The target is the DNA-binding transcriptional repressor ArsR from Methanocella.

Target sequence: MNEQCINPYPLTKEVSEALDLIKAKDSKAVADVFHAIADPARVKIIEALGHRELCVCVLVELTGLQYSALSYHLKQLKDAGLIASKKEGTYLIYKLTSKGRSFQKLILRYDGGA

Starting minibinder sequence: GKEEVYRRMRHILRFLAEKVKELENGEVLSERDKKKVEEYYEEMERIQRENPDIDDEEMEDLYFRYGYYKHMIRKLRREQEEEAARN

Here is the predicted structure of the unmutated complex.
Amino acid sequence: MNEQCINPYPLTKEVSEALDLIKAKDSKAVADVFHAIADPARVKIIEALGHRELCVCVLVELTGLQYSALSYHLKQLKDAGLIASKKEGTYLIYKLTSKGRSFQKLILRYDGGA
Amino acid sequence: GKEEVYRRMRHILRFLAEKVKELENGEVLSERDKKKVEEYYEEMERIQRENPDIDDEEMEDLYFRYGYYKHMIRKLRREQEEEAARN
């Protein structure tokens, strides 16, 4: 490959290959996840679910939200793949996905510095 | 079929939502309505047992609504009972 740009530090083969992989990625999926958690209620929900699976009633008390607002926030998190739901009898239980756990840990690191 | 189940669940949920509104306005449930609420809770449990394989987005929304309204009715009634006990 002919390089047309000049970097003040040489790009090693390793770095150049990493940059090629980054260029080939579609970063929209990652950006959409950050957008889905960019809300105080949704951050609170993710943090709470890090402690255990929770039913709708606990999430209502935690957030103080009316039905439509809570439903909207949970849908945004679910559509982003951060939480999942399961039915146990007549209870709807929410939990973090493995992706959601990763972001919950990020939230803890940020808050742990304050 | 599924649509009949959804229609019945929506009917039950409409009643429960109405009771939440009445309780939020400070009204007390009549004895008739207290009985109906319990009958509807039992019916929701029966519907779940009879239809365990329905697991789509509509059913999830209906169970979400049920959990919300059931919680609010229990909470608001408890608050009314606690207020009455202080007097």

All structures and outcomes here are computed predictions, and none has been tested in the laboratory.

Q: What does F64A, in the binder's third helix, do?

A: The mutant scores about level with the starting design, which remains the running best. F64 rests against a largely hydrophobic patch formed by target V56, Y67, L70, S71, L74, L92 and Y94, whereas alanine reaches only Y67. Removing so much packing would usually be costly, and the small shifts elsewhere do not explain why it is tolerated.

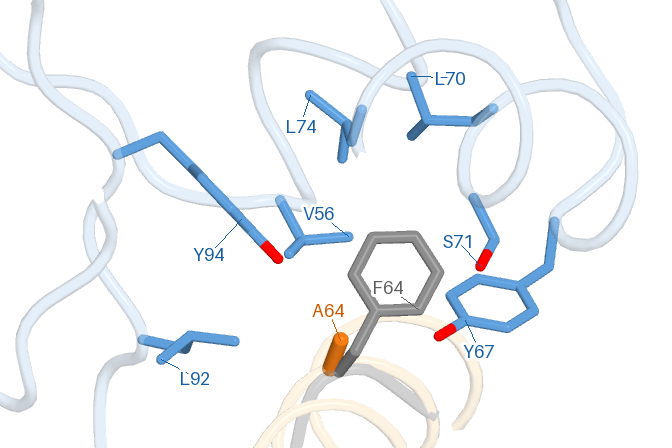
F64A beside target V56, Y67, L70, L74, L92 and Y94, with the old side chain in gray, the new one in orange and target residues in blue. Throughout, dashed lines are the polar contacts of just the one model drawn; the text follows the consensus of the predictions, so the two can differ.

Q: How does M59R, earlier in the same helix, fare?

A: Predicted binding is about the same, and the mutation is set aside. Methionine only grazes target K87, and arginine finds no lasting partner on the target. The position probably contributes too little for the new charge to matter.

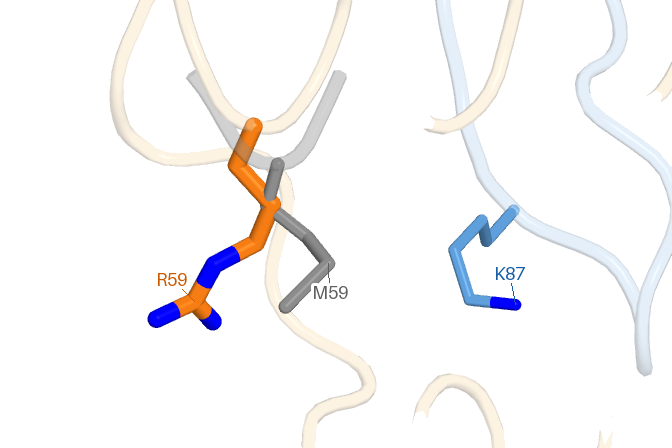
M59R with target K87.

Q: What happens with Q48M, in the binder's second helix?

A: This mutant is a better predicted binder and becomes the running best. Glutamine lies against G89 and T90 in a target loop, and methionine keeps only the T90 contact. Nearby, binder I54 trades its backbone hydrogen bond to target K87 for packing against K86 and K87, and binder P52 also settles against K87. A nonpolar side chain may suit the methyl group of T90, though the gain could also come from the shifted binder loop.

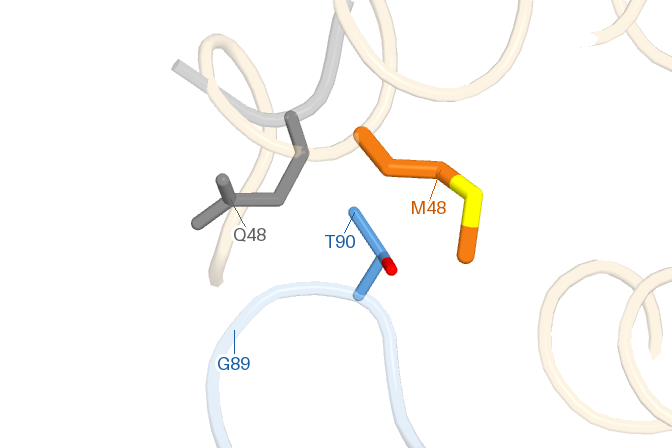
Q48M with target G89 and T90.

Q: What about R46Q, also in the second helix?

A: It scores about the same as the running best and is not kept. Neither arginine nor glutamine holds a contact with the target here, so removing the positive charge leaves the interface as it was.

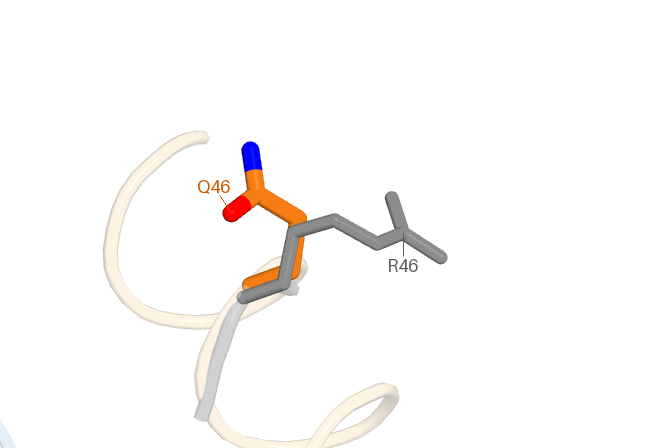
R46Q, with no target residue near enough to show.

Q: What is the effect of Y63R, in the binder's third helix?

A: The mutant is a poorer predicted binder, so tyrosine stays. In the running best, the ring lies against target K87 and L92. Arginine still touches K87 and adds a hydrogen bond to the backbone of target G89, but it brings a positive charge close to the lysine. Binder P52 and I54 also lose their packing on the target. Charge repulsion and the missing ring are both plausible causes.

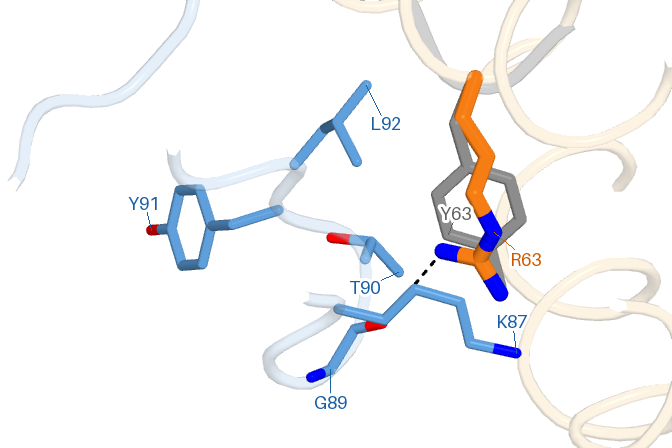
Y63R among target K87, G89, T90, Y91 and L92.

Q: How does H71N, further along the third helix, compare?

A: It scores level with the running best, and histidine is retained. H71 touches target C57, V60 and E61 and forms a hydrogen bond with E61. The smaller asparagine gives up some packing, including V60, but preserves the C57 contact and the hydrogen bond. A polar partner for E61 may be enough here.

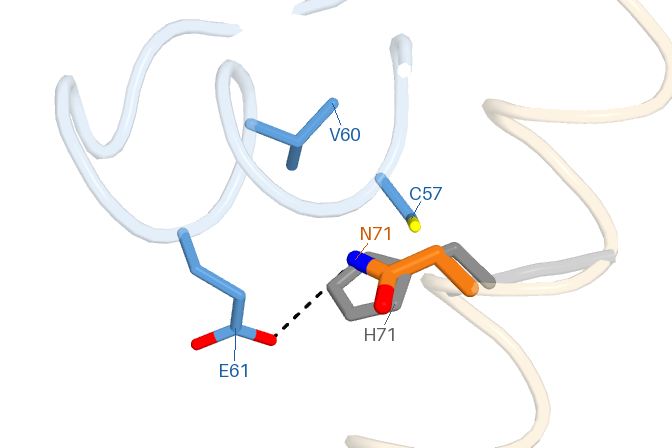
H71N facing target C57, V60 and E61.

Q: What comes of E60F, in the binder's third helix?

A: The mutant scores below the running best and is dropped. E60 forms a salt bridge with target K78, makes a hydrogen bond to S85 and leans on L92. Phenylalanine touches S85 and L92 but can make neither polar interaction, and a salt bridge between binder E57 and target K75 also disappears. Nonpolar contact seems an inadequate replacement for the carboxylate.

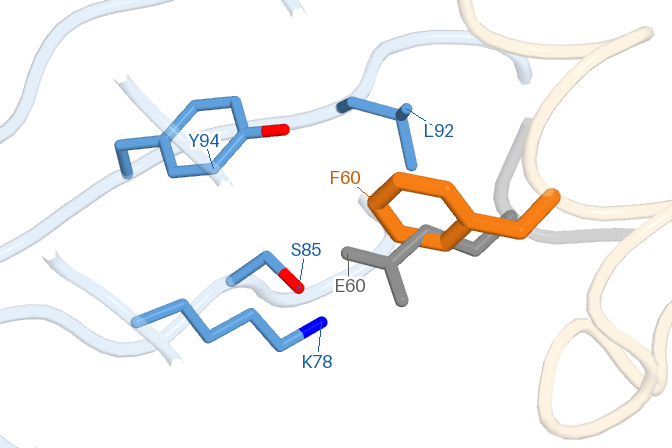
E60F with target K78, S85, L92 and Y94.

Q: What does Y69F, which removes a hydroxyl from the third helix, do?

A: It scores above the running best and is carried forward alongside Q48M. Neither ring has a steady contact with the target in this comparison. The differences appear elsewhere: binder P52 and I54 exchange their packing for backbone hydrogen bonds to target K87, and binder Y63 gains contact with target Y91. The mutation may alter how the binder sits, but the contacts give no direct explanation.

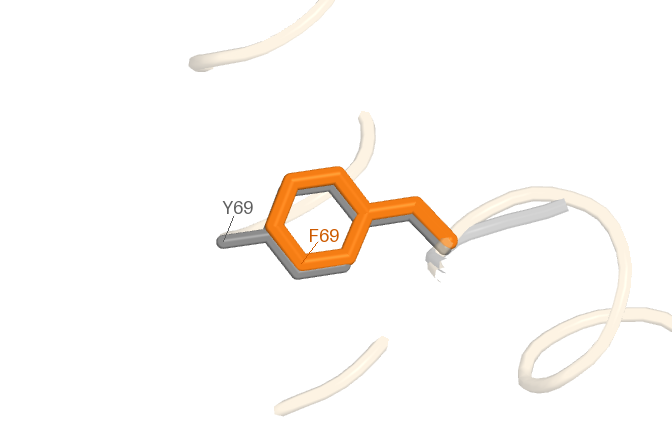
Y69F, with no target residue within drawing range.

Q: How does Y63D, placing an acid in the third helix, fare?

A: This is a far poorer predicted binder, and it is discarded. Y63 now rests against target K87, T90 and Y91. Aspartate touches K87 and L92 and forms a salt bridge with K87, but leaves T90 and Y91. The backbone hydrogen bonds from binder P52 and I54 to K87 vanish, and binder F64 loses target L92. A complementary charge apparently cannot make up for the ring's broad surface.

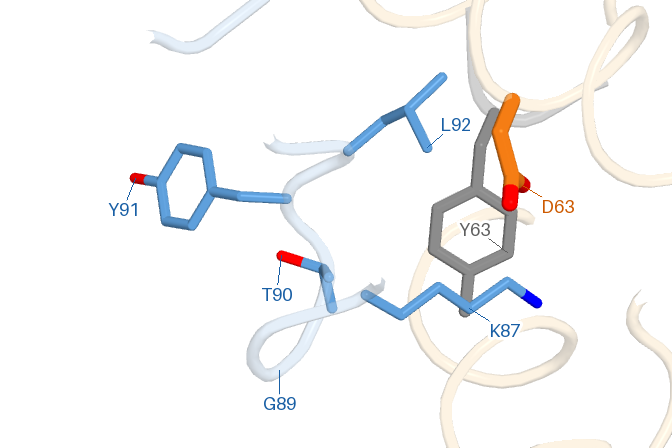
Y63D beside target K87, G89, T90, Y91 and L92.

Q: And Y63Q, with a neutral amide at that position?

A: It scores far below the running best, which stands. Glutamine contacts target K87 and L92 while losing T90 and Y91, and binder F64 again parts from L92. Since positive, negative and neutral replacements all score lower, the likely common cause is the loss of the aromatic ring.

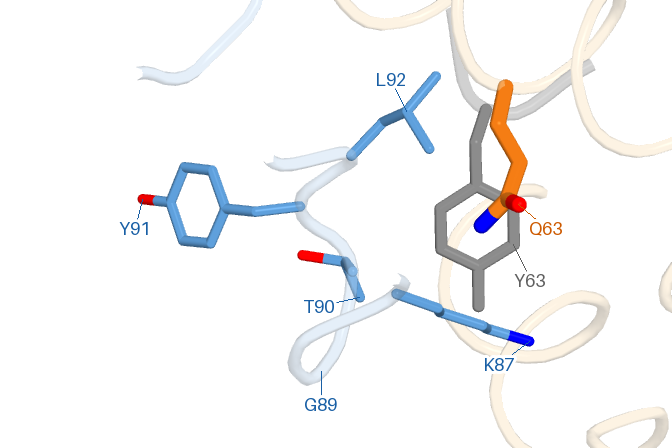
Y63Q with target K87, G89, T90, Y91 and L92.

Q: What happens with Y68L, in the binder's third helix?

A: The mutant is a much poorer predicted binder and is not kept. Y68 spreads across target V60, Q66 and Y67 and forms a hydrogen bond with the backbone of Y67. Leucine retains only the packing against Y67, and binder P52 and I54 lose their backbone hydrogen bonds to target K87. Tyrosine's reach and its hydroxyl may both matter, but this mutation removes them together.

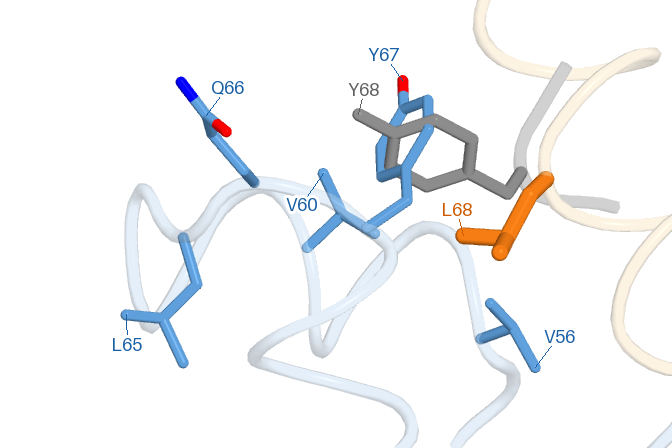
Y68L near target V56, V60, L65, Q66 and Y67.

Q: What is the result of E60W, in the same helix?

A: It scores far below the running best, so glutamate stays. Tryptophan covers target S85, K86, K87 and L92, but sacrifices the salt bridge to K78 and the hydrogen bond to S85. Together with E60F, this suggests that the site values those polar interactions more than added aromatic surface.

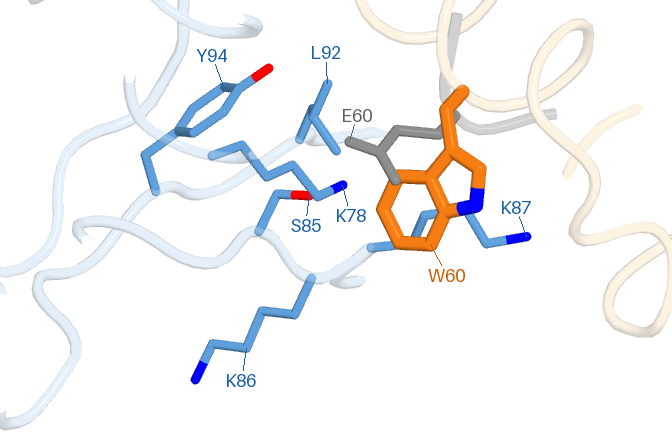
E60W with target K78, S85, K86, K87, L92 and Y94.

Q: What does the charge reversal E57K, early in the third helix, do?

A: It gives a poorer predicted binder and is rejected. Neither side chain holds a steady target contact in this comparison, so the cause is uncertain. Binder E57 does pair with target K75 in the model of an earlier running best, and a lysine in that neighborhood might be repelled. Binder P52 and I54 also swap their backbone hydrogen bonds to target K87 for packing.

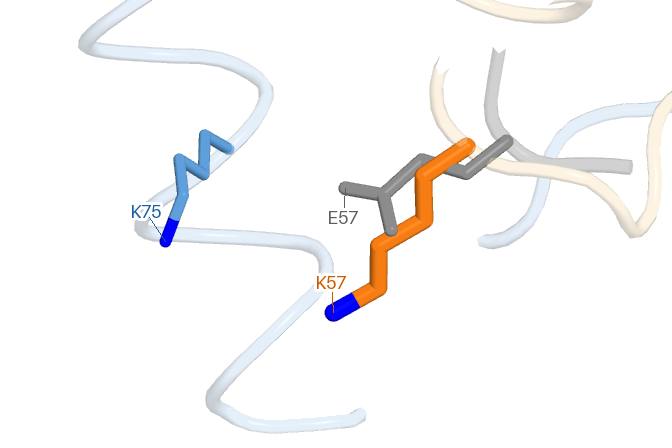
E57K with target K75.

Q: How does R65K, in the middle of the third helix, compare?

A: The mutant scores about even with the running best, and arginine stays. Both residues lie against target Y67, and no other contact changes. Either long, positively charged side chain seems able to supply this packing.

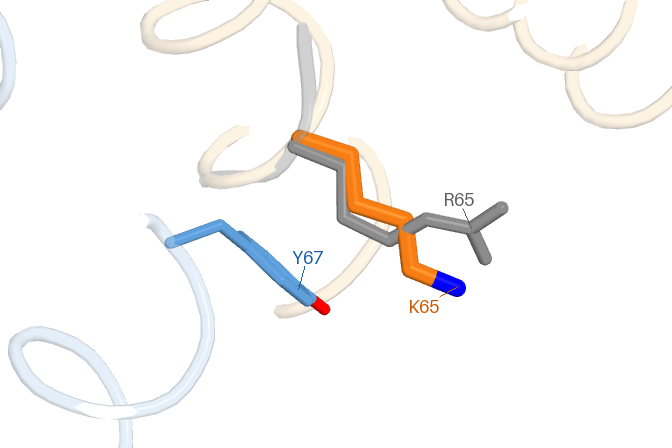
R65K next to target Y67.

Q: What does Y63R do now that the binder carries Y69F?

A: It scores far below the running best and is again dropped. Arginine makes its hydrogen bond to the backbone of target G89 and touches K87 and L92, with its charge once more close to K87. Tyrosine's contacts with target T90 and Y91 are lost, as is the contact between binder F64 and L92. The same losses occur with aspartate and glutamine, which again points to the missing ring.

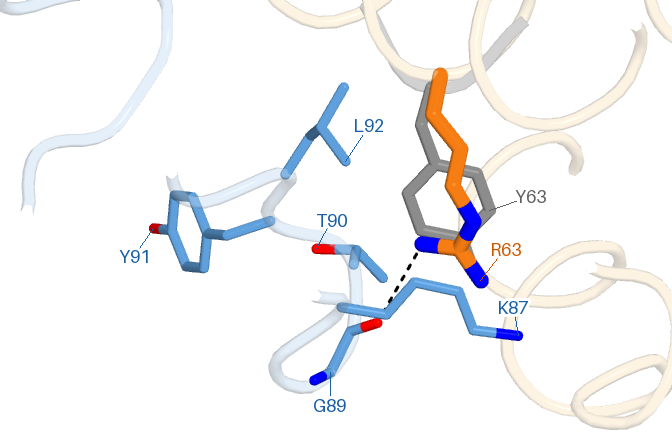
Y63R in the Y69F background, with target K87, G89, T90, Y91 and L92.

Q: What about F64W, which enlarges a ring on the third helix?

A: The mutant is a poorer predicted binder, and phenylalanine is retained. Tryptophan keeps the contacts with target V56, Y67, L70, S71, L74 and L92, and adds packing and a hydrogen bond with Y94. These contacts do not account for the decline. Given that alanine is tolerated in the starting design, the site may be more sensitive to excess bulk than to empty space.

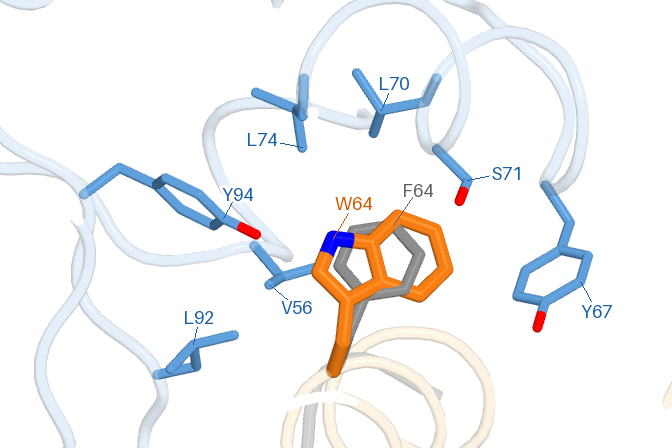
F64W among target V56, Y67, L70, S71, L74, L92 and Y94.

Q: What comes of G67N, in the binder's third helix?

A: It is a better predicted binder and becomes the running best, with Q48M and Y69F retained. Glycine, lacking a side chain, only brushes target V56. Asparagine fits against target V56 and Y91 and forms hydrogen bonds with the backbone of T90 and L92, while binder Y63 gives up its Y91 contact. The amide probably helps by filling a gap and satisfying exposed backbone groups where the target's loop runs into a strand.

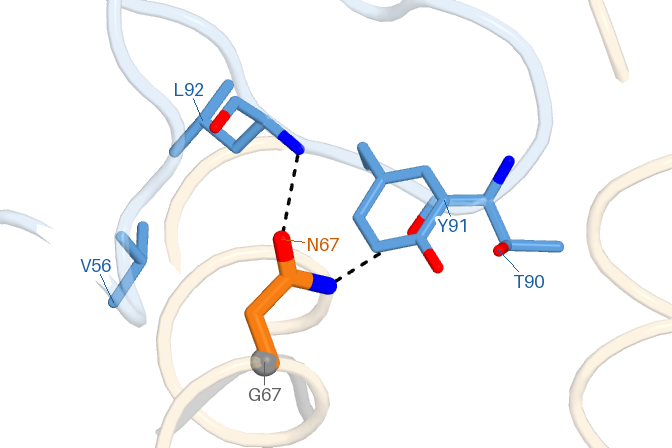
G67N with target V56, T90, Y91 and L92.

Q: How does R65K fare with G67N in place?

A: Predicted binding is again essentially unchanged, and the mutation is not adopted. Lysine takes over arginine's packing against target Y67 without disturbing anything else, so the two still appear interchangeable.

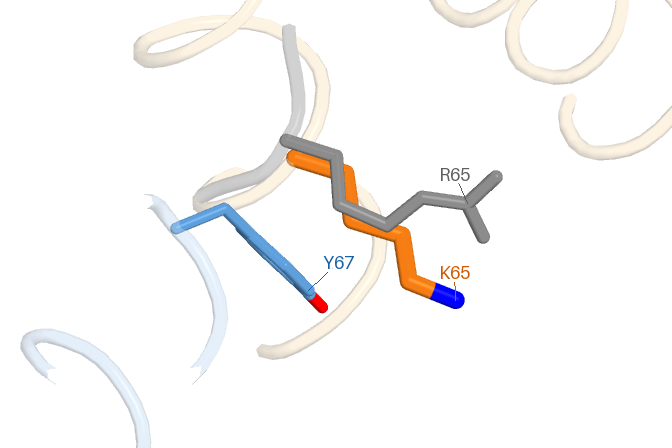
R65K in the G67N background, with target Y67.

Q: What is the effect of Y63F, in the same helix?

A: It scores on a par with the running best, which keeps its tyrosine. Phenylalanine rests against target K87 and T90 just as tyrosine does, although binder P52 loses its backbone hydrogen bond to K87. Set beside the arginine, aspartate and glutamine mutants, this suggests that the ring does the work and the hydroxyl is dispensable.

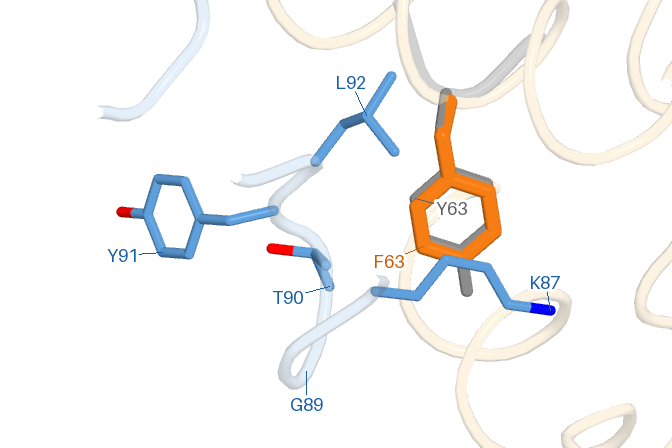
Y63F beside target K87, G89, T90, Y91 and L92.

Q: Which design is the overall best?

A: The design carrying Q48M, G67N and Y69F. It is a far better predicted binder than the starting design, and its interface is modelled with confidence.

Final sequence: GKEEVYRRMRHILRFLAEKVKELENGEVLSERDKKKVEEYYEEMERIMRENPDIDDEEMEDLYFRYNYFKHMIRKLRREQEEEAARN

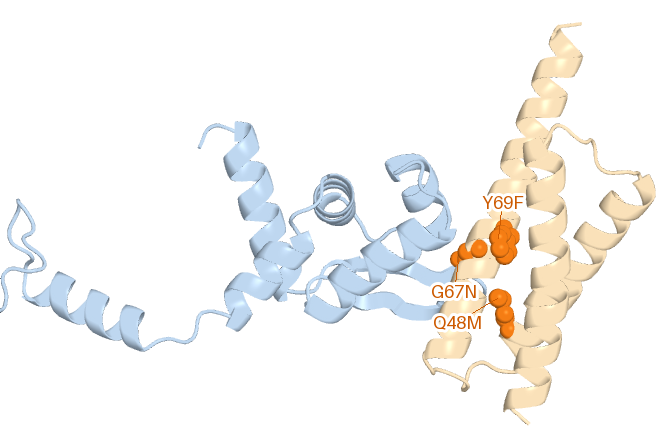
The whole final complex, with the target in pale blue, the binder in pale orange and the side chains from Q48M, G67N and Y69F as orange spheres.

Q: What does this target want from a binder?

A: The predictions favor an interface carried by the binder's third helix, mixing aromatic packing with well-placed polar groups. They favor glutamate at position 60 to meet target K78 and S85, and tyrosine or phenylalanine at 63 to lie against target K87 and T90. Asparagine at 67 reaches the target backbone at T90 and L92, while tyrosine at 68 spans target V60, Q66 and Y67.

Around this center, the predictions prefer methionine at binder position 48, against target T90, and phenylalanine at 69, which touches target Y67 in the final model although its benefit remains unexplained. The binder loop holds target K87 through the backbone of P52 and I54 and a salt bridge from D55, while binder H71 and K75 engage target E61. Binder positions 46, 59, 65 and 71 accept the replacements tried. Position 64 faces the hydrophobic patch, yet tolerates alanine in the starting design.

The changes to avoid, by these predictions, are an aromatic residue at binder position 60, a charged or amide side chain at 63, tryptophan at 64, leucine at 68 and lysine at 57. A new hydrogen bond or salt bridge is no guarantee of better predicted binding: the favored addition is a small polar side chain that fills a gap while the neighboring rings stay in place.